# Side-chain changes in a nanobody against 5-carboxymethyl-2-hydroxymuconate isomerase

The target was 5-carboxymethyl-2-hydroxymuconate isomerase from Rhodobacterales.

Target sequence: MPQADFSYSSQLTLDASAILATIETVVSAIDSGAGQCKGRAHPIKDTHHTHALLRLRMLNKPHRDDAFMQALLAELQTALTPLIPSPCILGIELGFLEPHYASTTLD

Starting nanobody, numbered sequentially along the chain: QLQLVESGGGLVQAGGSMRLSCAASGTYFVLLMGWHRQAPGKQRELVAKILTRYTSYDDSVKGRFTISRDNTKNTVYLQMNSLKVEDTAVYYCAALFNDNGVYRYWGQGTQVTVSS

Modelled complex:
Amino acid sequence: MPQADFSYSSQLTLDASAILATIETVVSAIDSGAGQCKGRAHPIKDTHHTHALLRLRMLNKPHRDDAFMQALLAELQTALTPLIPSPCILGIELGFLEPHYASTTLD
Amino acid sequence: QLQLVESGGGLVQAGGSMRLSCAASGTYFVLLMGWHRQAPGKQRELVAKILTRYTSYDDSVKGRFTISRDNTKNTVYLQMNSLKVEDTAVYYCAALFNDNGVYRYWGQGTQVTVSS
Repeated sequence: MPQADFSYSSQLTLDASAILATIETVVSAIDSGAGQCKGRAHPIKDTHHTHALLRLRMLNKPHRDDAFMQALLAELQTALTPLIPSPCILGIELGFLEPHYASTTLD
Repeated sequence: QLQLVESGGGLVQAGGSMRLSCAASGTYFVLLMGWHRQAPGKQRELVAKILTRYTSYDDSVKGRFTISRDNTKNTVYLQMNSLKVEDTAVYYCAALFNDNGVYRYWGQGTQVTVSS
């Protein structure tokens, strides 16, 4: 259920599939009820400075309080740092999906 | 190829302590590691897991067992205190590489027997 957007300066040589899989592993380990993390990677041709940004949005649930989100943030930062070439500014933003959100499985 | 080798099992009296170790071969850094156990005639169950610092425990072992890791030795540990007869099981180290799916690597297992 979590939605992950990983945007990065395209001159960075990184394994986007490994990064997306790592994000899901961290989320699933901390939150067994999260389900599959829908990840996508966006190589960006033109960026001002060299940087990457993870935006991770999930449903707002009572157990996802500030302490939980801070723990998740710390684990993501630790897990992703070695996967991203330096020099690079890595941003990680955790948030909740908007209340008017729907997910439909198309078979 | 990742190989996991458990050590430290054996026989211990109830109330005693024991420390299990699991070493991962090679230079792989394994993001998620854990311990499972399987008692005779029962299904394998998760005991504890660890990311880089985040830990999680089965309710039956909270407060008695502590999982930790030493990344410089690529090794995970399970400190088991206040052991009970019901902790008797084969303990398996597990490691998870997520590669478009869940890939699990298991150790061979180490027997822990708790006698009254």

All structures and binding outcomes described here were computed rather than measured.

## Trial 1: Arg53→Ser

The Arg53→Ser variant's predicted binding paralleled that of the starting design. This CDR2 residue kept its backbone hydrogen bond to target Glu75, and the serine side chain also bonded to that glutamate, without evident benefit. Arginine was retained.

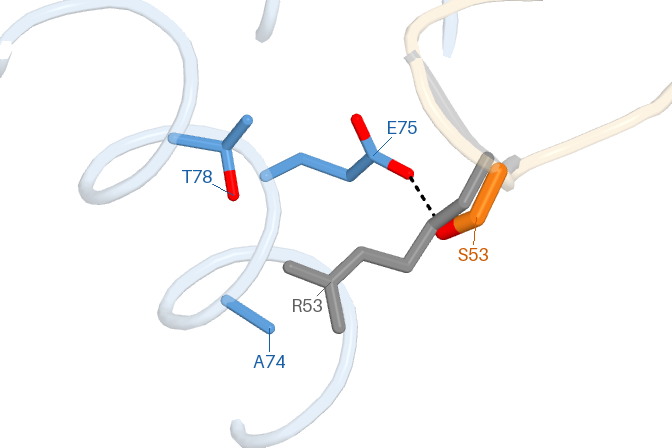
Arg53→Ser near target Ala74, Glu75 and Thr78, with the old side chain gray, the new one orange and target residues blue. Each close-up shows one of several predicted models, with close polar atoms joined by dashes; the description keeps to bonds found in a majority of the models.

## Trial 2: Leu96→Asp

Judged against the starting design, Leu96→Asp conferred improved predicted binding. Neither residue made steady contact with the target from this CDR3 position, so the contacts did not explain the gain. Asp96 was carried forward.

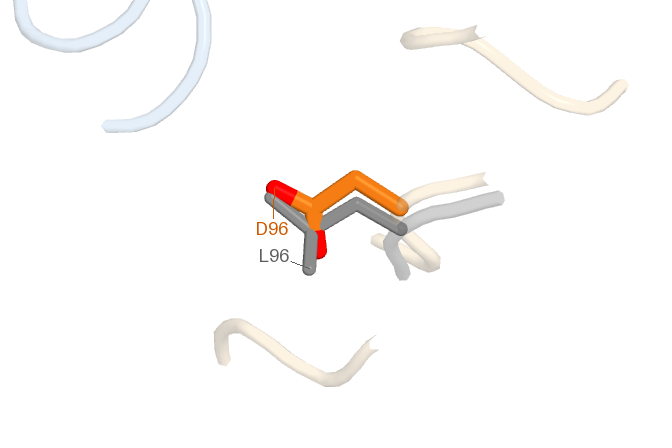
Leu96→Asp, with no target residue close enough to be drawn.

## Trial 3: Lys49→Leu

The Lys49→Leu mutant was expected to bind more avidly than the best design so far. In CDR2, lysine had rested against target Ala29 and hydrogen-bonded to its backbone. Leucine kept only the packing, which suggested that a nonpolar neighbor suited the alanine better than a charged group that is costly to remove from water. Leu49 was kept.

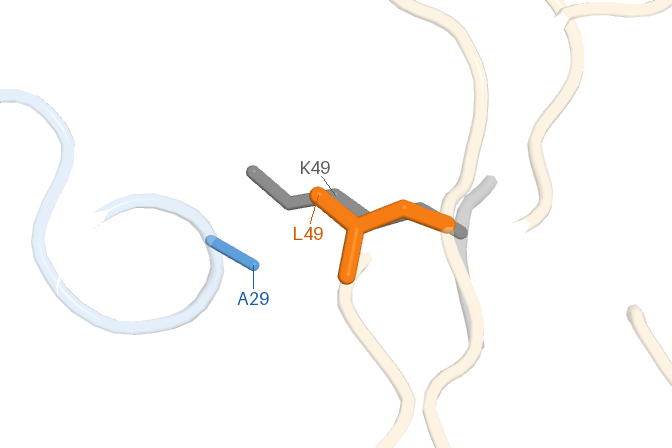
Lys49→Leu beside target Ala29.

## Trial 4: Leu49→Phe + Leu51→Tyr

With Leu49→Phe + Leu51→Tyr, the binder was predicted to bind far less strongly than the best design so far. Both CDR2 leucines had touched target Ala29, and Leu51 also met target Val26, Ile30 and Glu75. The variant could not be placed reliably on the target. Aromatic rings may have been too bulky here, although neither change could be blamed individually.

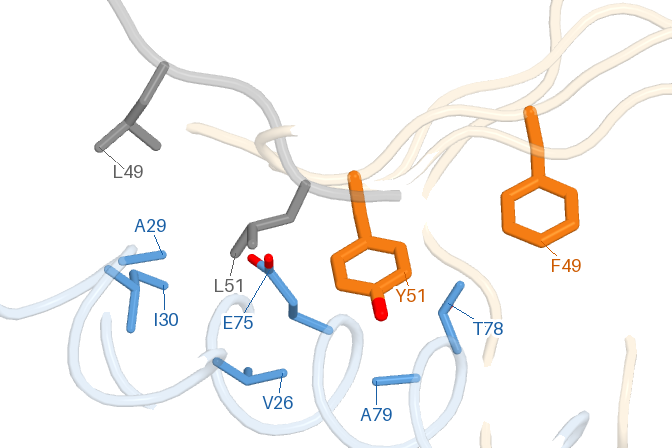
Leu49→Phe + Leu51→Tyr with target Val26, Ala29, Ile30, Glu75, Thr78 and Ala79.

## Trial 5: Phe29→Tyr

Phe29→Tyr gave a weaker predicted binder than the best design so far. Neither ring engaged the target steadily from this CDR1 position, and nearby binder Leu32 lost its contact with target Ala29. The cost may therefore have been indirect.

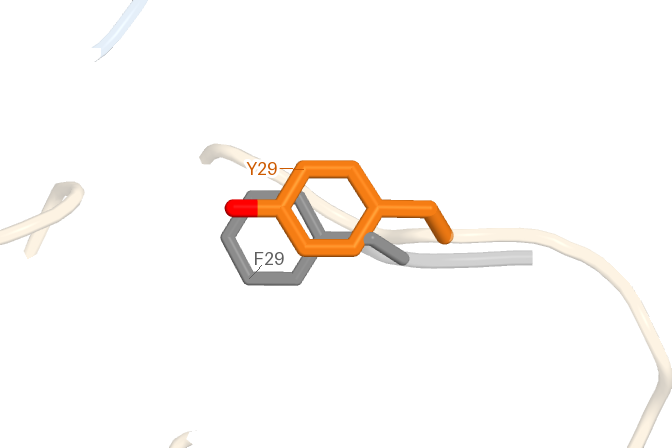
Phe29→Tyr, with no target residue within drawing distance.

## Trial 6: Asn98→Val

In predicted binding, the Asn98→Val variant underperformed the best design so far. This CDR3 position had no lasting target contact before or after. Elsewhere, binder Leu31 gained contact with target Ala79 while binder Thr52 lost it, and binder Leu32 parted from target Ala29. These exchanges may have been unfavorable overall.

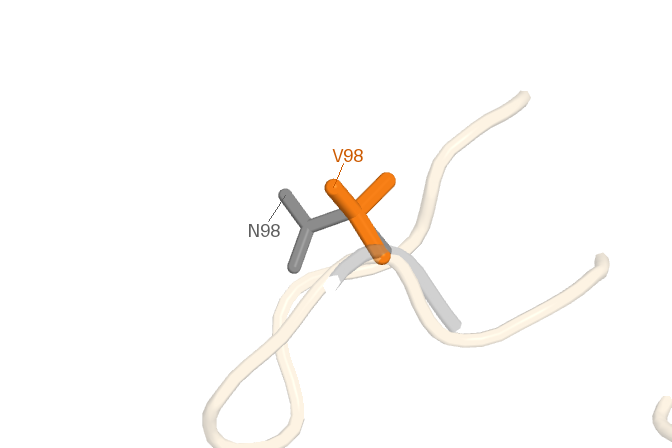
Asn98→Val, with no target residue near enough to show.

## Trial 7: Arg53→Tyr

Judged against the best design so far, Arg53→Tyr greatly diminished predicted binding. The backbone hydrogen bond to target Glu75 survived, but the binder shifted. Its Leu31 reached target Val26 and Ala79, while its Thr52 lost packing against target Glu75 and Ala79 and its Phe97 left target Ser28. Since serine had been tolerated, the ring seemed a likelier cause than the lost charge.

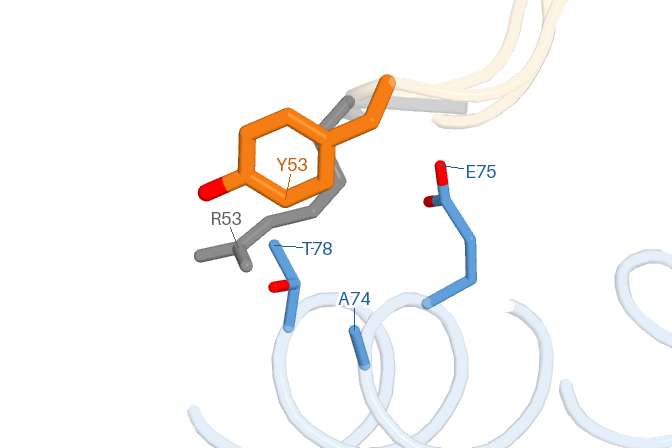
Arg53→Tyr near target Ala74, Glu75 and Thr78.

## Trial 8: Leu51→Asn

The Leu51→Asn mutant was expected to bind far less avidly than the best design so far. Leucine had nestled among target Val26, Ala29, Ile30 and Glu75, whereas asparagine gave no dependable model of the complex. The two side chains are similar in size, so the polar amide probably mismatched this largely hydrophobic patch.

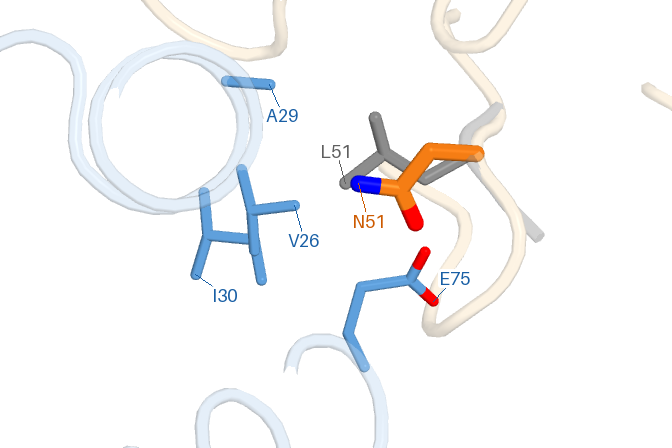
Leu51→Asn, laid onto the earlier design's pose, with target Val26, Ala29, Ile30 and Glu75.

## Trial 9: Phe97→Ile

With Phe97→Ile, the binder was predicted to bind much less strongly than the best design so far. The CDR3 ring had lain across target Thr25, Ser28 and Ala29, a helical surface that the shorter, branched isoleucine apparently could not hold. Binder Leu51 and Thr52 also lost some packing. New hydrogen bonds elsewhere, to target Thr22, Ile30 and Ala74, did not compensate.

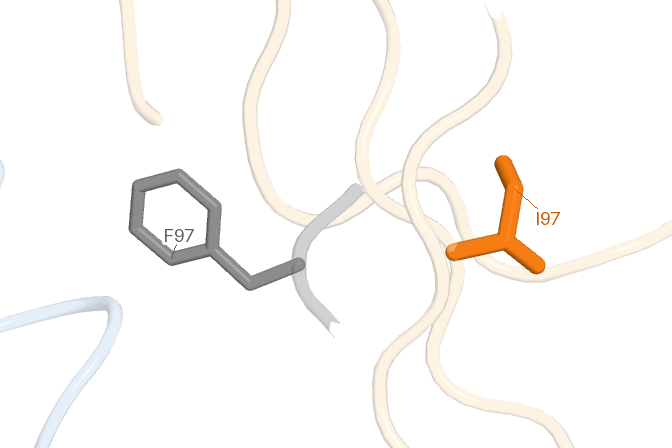
Phe97→Ile, with the old binder laid onto the new pose and no target residue close enough to draw.

## Trial 10: Phe97→Tyr

Phe97→Tyr yielded a weaker predicted binder than the best design so far. Tyrosine still met target Ser28 and Ala29 but no longer Thr25. Keeping a ring seemed to limit the loss relative to isoleucine, though the hydroxyl may have altered its seating.

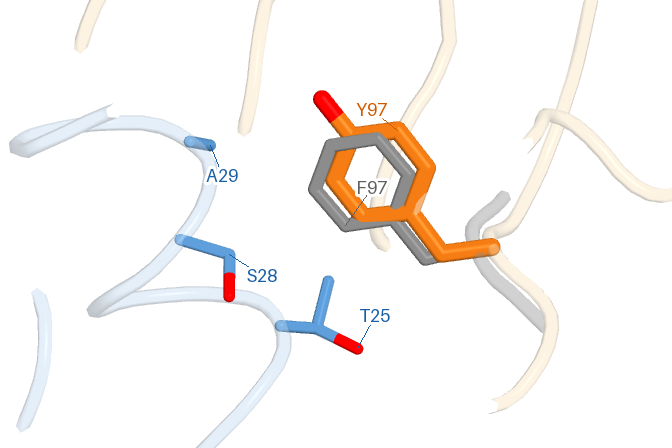
Phe97→Tyr beside target Thr25, Ser28 and Ala29.

## Trial 11: Leu32→Thr

The Leu32→Thr variant's modelled binding fell far short of the best design so far. This CDR1 leucine had bridged target Thr25 and Ala29, one helical turn apart. With threonine, the binder's placement became uncertain, perhaps because a shorter, more polar side chain could not cover that surface.

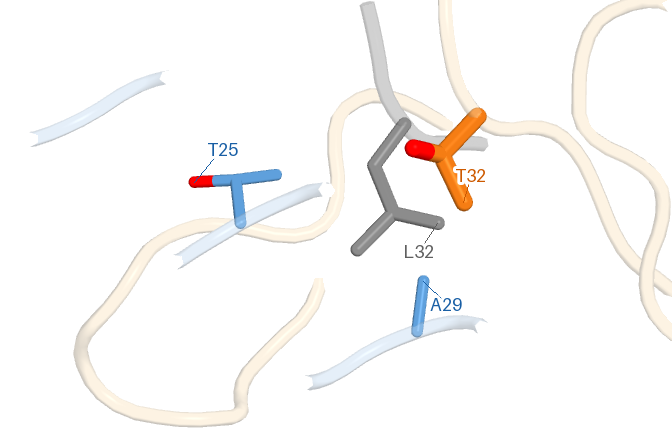
Leu32→Thr beside target Thr25 and Ala29.

## Trial 12: Phe29→Tyr + Asn98→Val

Judged against the best design so far, Phe29→Tyr + Asn98→Val conferred greatly improved predicted binding. The binder moved, bringing both previously unengaged positions onto the target. Tyr29 hydrogen-bonded to the backbone of target Ala79 and lay against Ala79, Pro82 and Leu83, while binder Val98 also met target Leu83.

Binder Leu31 and Val102 gained packing against target Ala79 and Ala21, respectively, and binder Tyr54 bonded to the backbone of target Ile30. Binder Thr52 and Phe97 gave up some packing. Each change had been unfavorable alone, so the new pose apparently required both the hydroxyl and the nonpolar valine. Both were carried forward.

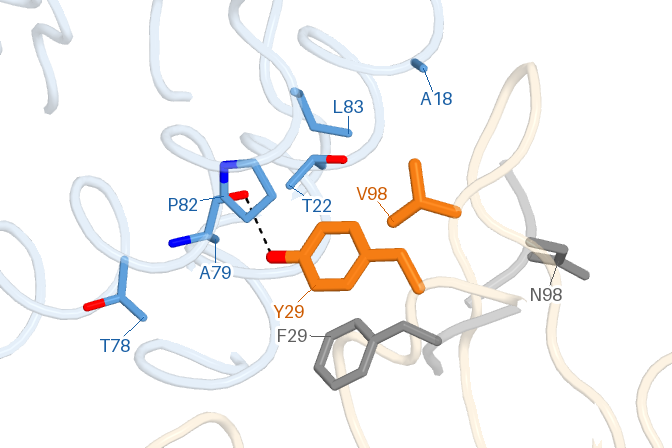
Phe29→Tyr + Asn98→Val with target Ala18, Thr22, Thr78, Ala79, Pro82 and Leu83.

## Trial 13: Leu32→Met + Asn100→Arg

The Leu32→Met + Asn100→Arg mutant was expected to bind about as well as the best design so far. Methionine only grazed target Thr25 and Ala29, where leucine had packed. In CDR3, Asn100 had brushed target Asp15, Ser17 and Ala18, whereas Arg100 hydrogen-bonded through its backbone to Ser17 and Ala18. A loss and a gain may have cancelled, and neither change was kept.

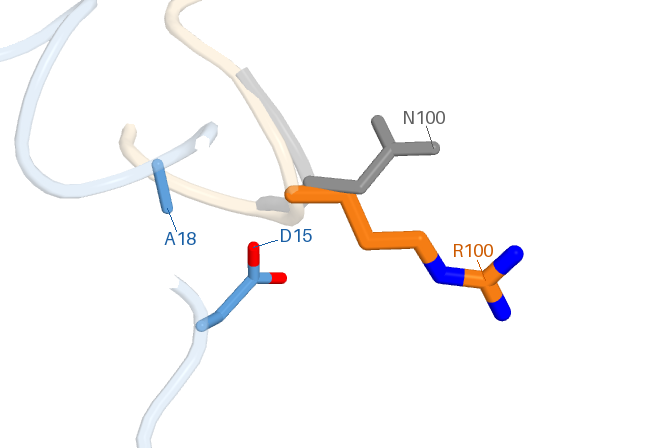
Asn100→Arg near target Asp15 and Ala18.

## Trial 14: Thr52→Lys

With Thr52→Lys, the binder was predicted to bind about as strongly as the best design so far. This CDR2 position still rested on target Thr78 but lost its backbone hydrogen bond to target Glu75, which thus appeared dispensable. Threonine was retained.

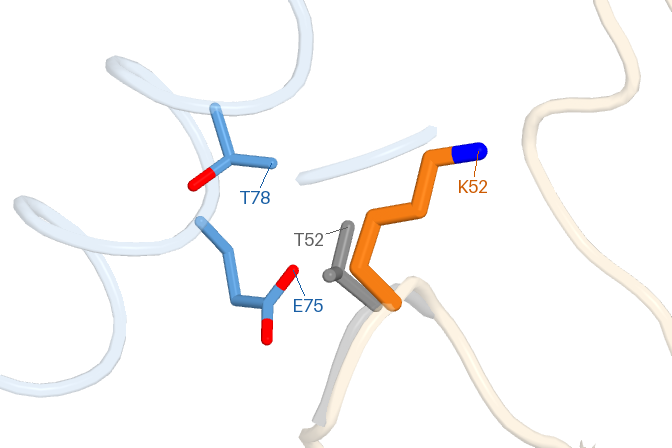
Thr52→Lys beside target Glu75 and Thr78.

## Trial 15: Val102→Ile

Val102→Ile made a weaker predicted binder than the best design so far. In CDR3, valine had fitted against target Ala21 and Thr25. Isoleucine kept Ala21 but traded Thr25 for Thr22, suggesting that even one extra carbon disturbed the fit.

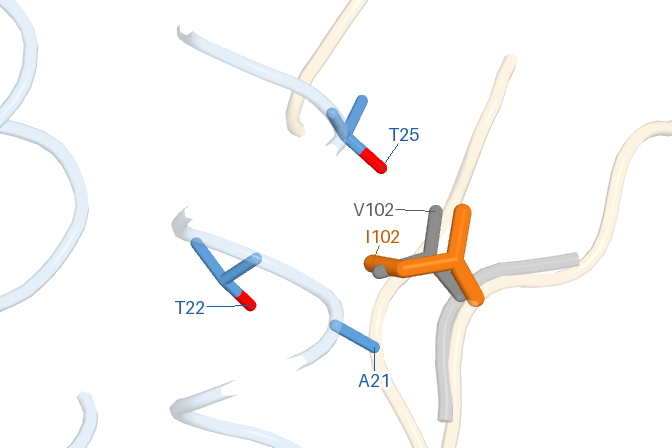
Val102→Ile with target Ala21, Thr22 and Thr25.

## Trial 16: Thr52→Tyr

In predicted binding, the Thr52→Tyr variant greatly underperformed the best design so far. Threonine had engaged target Glu75 and Thr78, but no trustworthy pose emerged with tyrosine. Since the long, flexible lysine had been tolerated, rigid bulk was the likely difficulty.

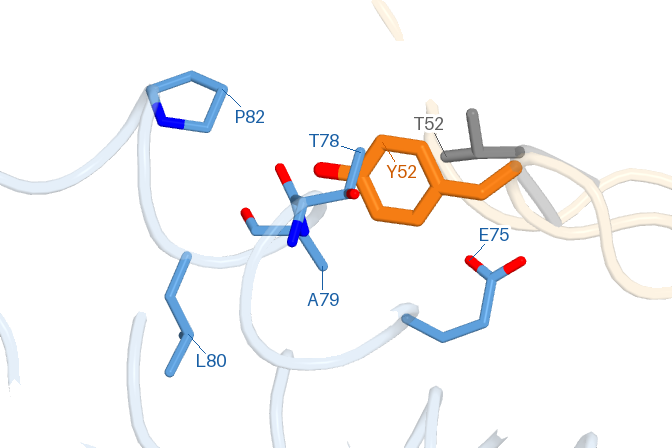
Thr52→Tyr, laid onto the earlier design's pose, with target Glu75, Thr78, Ala79, Leu80 and Pro82.

## Trial 17: Leu32→Asn

Judged against the best design so far, Leu32→Asn sharply diminished predicted binding. Leucine's contacts with target Thr25 and Ala29 gave way to a poorly defined complex. As with threonine, a polar residue seemed unable to replace the hydrophobic packing.

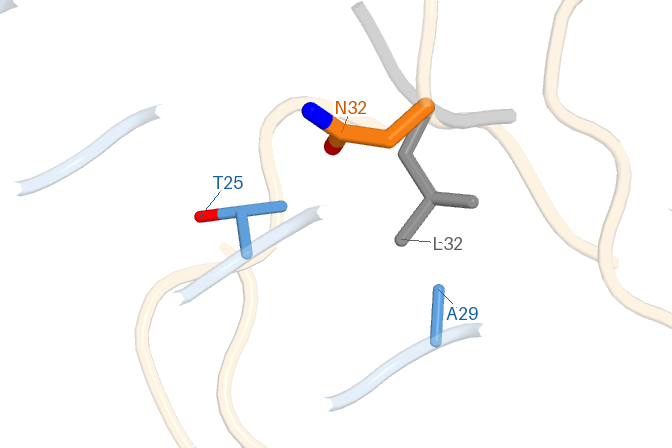
Leu32→Asn, laid onto the earlier design's pose, with target Thr25 and Ala29.

## Trial 18: Val102→Tyr

The Val102→Tyr mutant was expected to bind far less avidly than the best design so far. Tyrosine kept target Ala21 and Thr25, added Thr22 and hydrogen-bonded to Thr25, while the backbone of binder Gly101 bonded to target Asp15. However, binder Leu32 lost target Ala29, and binder Thr52 lost its bond to target Glu75. The larger side chain may have gained local contacts at the expense of the overall fit.

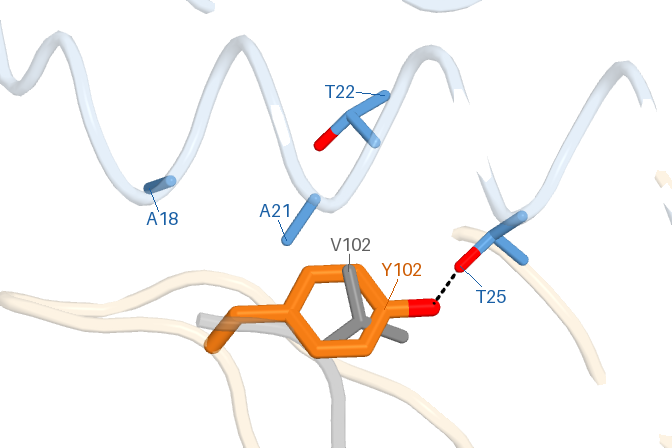
Val102→Tyr with target Ala18, Ala21, Thr22 and Thr25.

## Trial 19: Tyr29→Met + Val102→Gln

With Tyr29→Met + Val102→Gln, the binder was predicted to bind far less strongly than the best design so far, and its orientation was unresolved. Methionine removed the ring and hydroxyl that had engaged target Ala79, Pro82 and Leu83. Glutamine brought a longer, polar side chain to the site beside target Ala21 and Thr25. Either change could have been responsible.

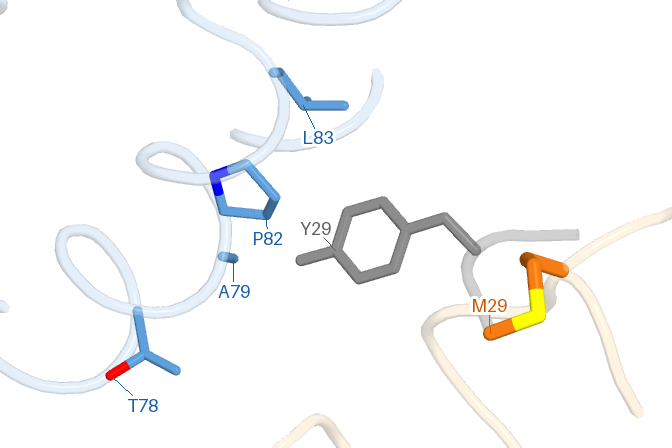
Tyr29→Met near target Thr78, Ala79, Pro82 and Leu83.

## What the target wants from a binder

The highest-ranked design came from trial 12 and carried Phe29→Tyr + Lys49→Leu + Leu96→Asp + Asn98→Val. It was predicted to bind far better than the starting design, through a confidently modelled interface.

Final sequence: QLQLVESGGGLVQAGGSMRLSCAASGTYYVLLMGWHRQAPGKQRELVALILTRYTSYDDSVKGRFTISRDNTKNTVYLQMNSLKVEDTAVYYCAADFVDNGVYRYWGQGTQVTVSS

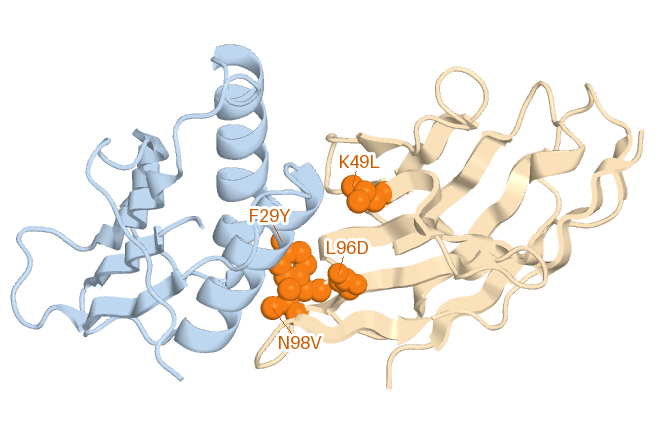
The final complex, with the target pale blue, the binder pale orange and side chains that differ from the start as orange spheres.

The predictions favored largely nonpolar coverage of the target's helices. Binder leucines 31, 32, 49 and 51 covered the surface around target Thr25, Val26, Ala29 and Ile30, and a compact valine at binder position 102 suited target Ala21 and Thr25. Binder Tyr29 and Val98, favored only as a pair, extended the interface to target Pro82 and Leu83.

The backbone of binder residues 52 to 54 supplied hydrogen bonds to target Glu75, and the hydroxyls of binder Tyr29 and Tyr54 bonded to the target's backbone. Aspartate was preferred at binder position 96 without a steady contact. Phenylalanine was preferred at 97 in the earlier pose, although it was not among the final design's main contacts.

The predictions argued against small polar residues at binder positions 32 and 51, tyrosine at 52 or 53, and the larger replacements tried at 102. Added hydrogen bonds did not by themselves improve predicted binding, which appeared to depend more on how well the nonpolar surfaces fitted together.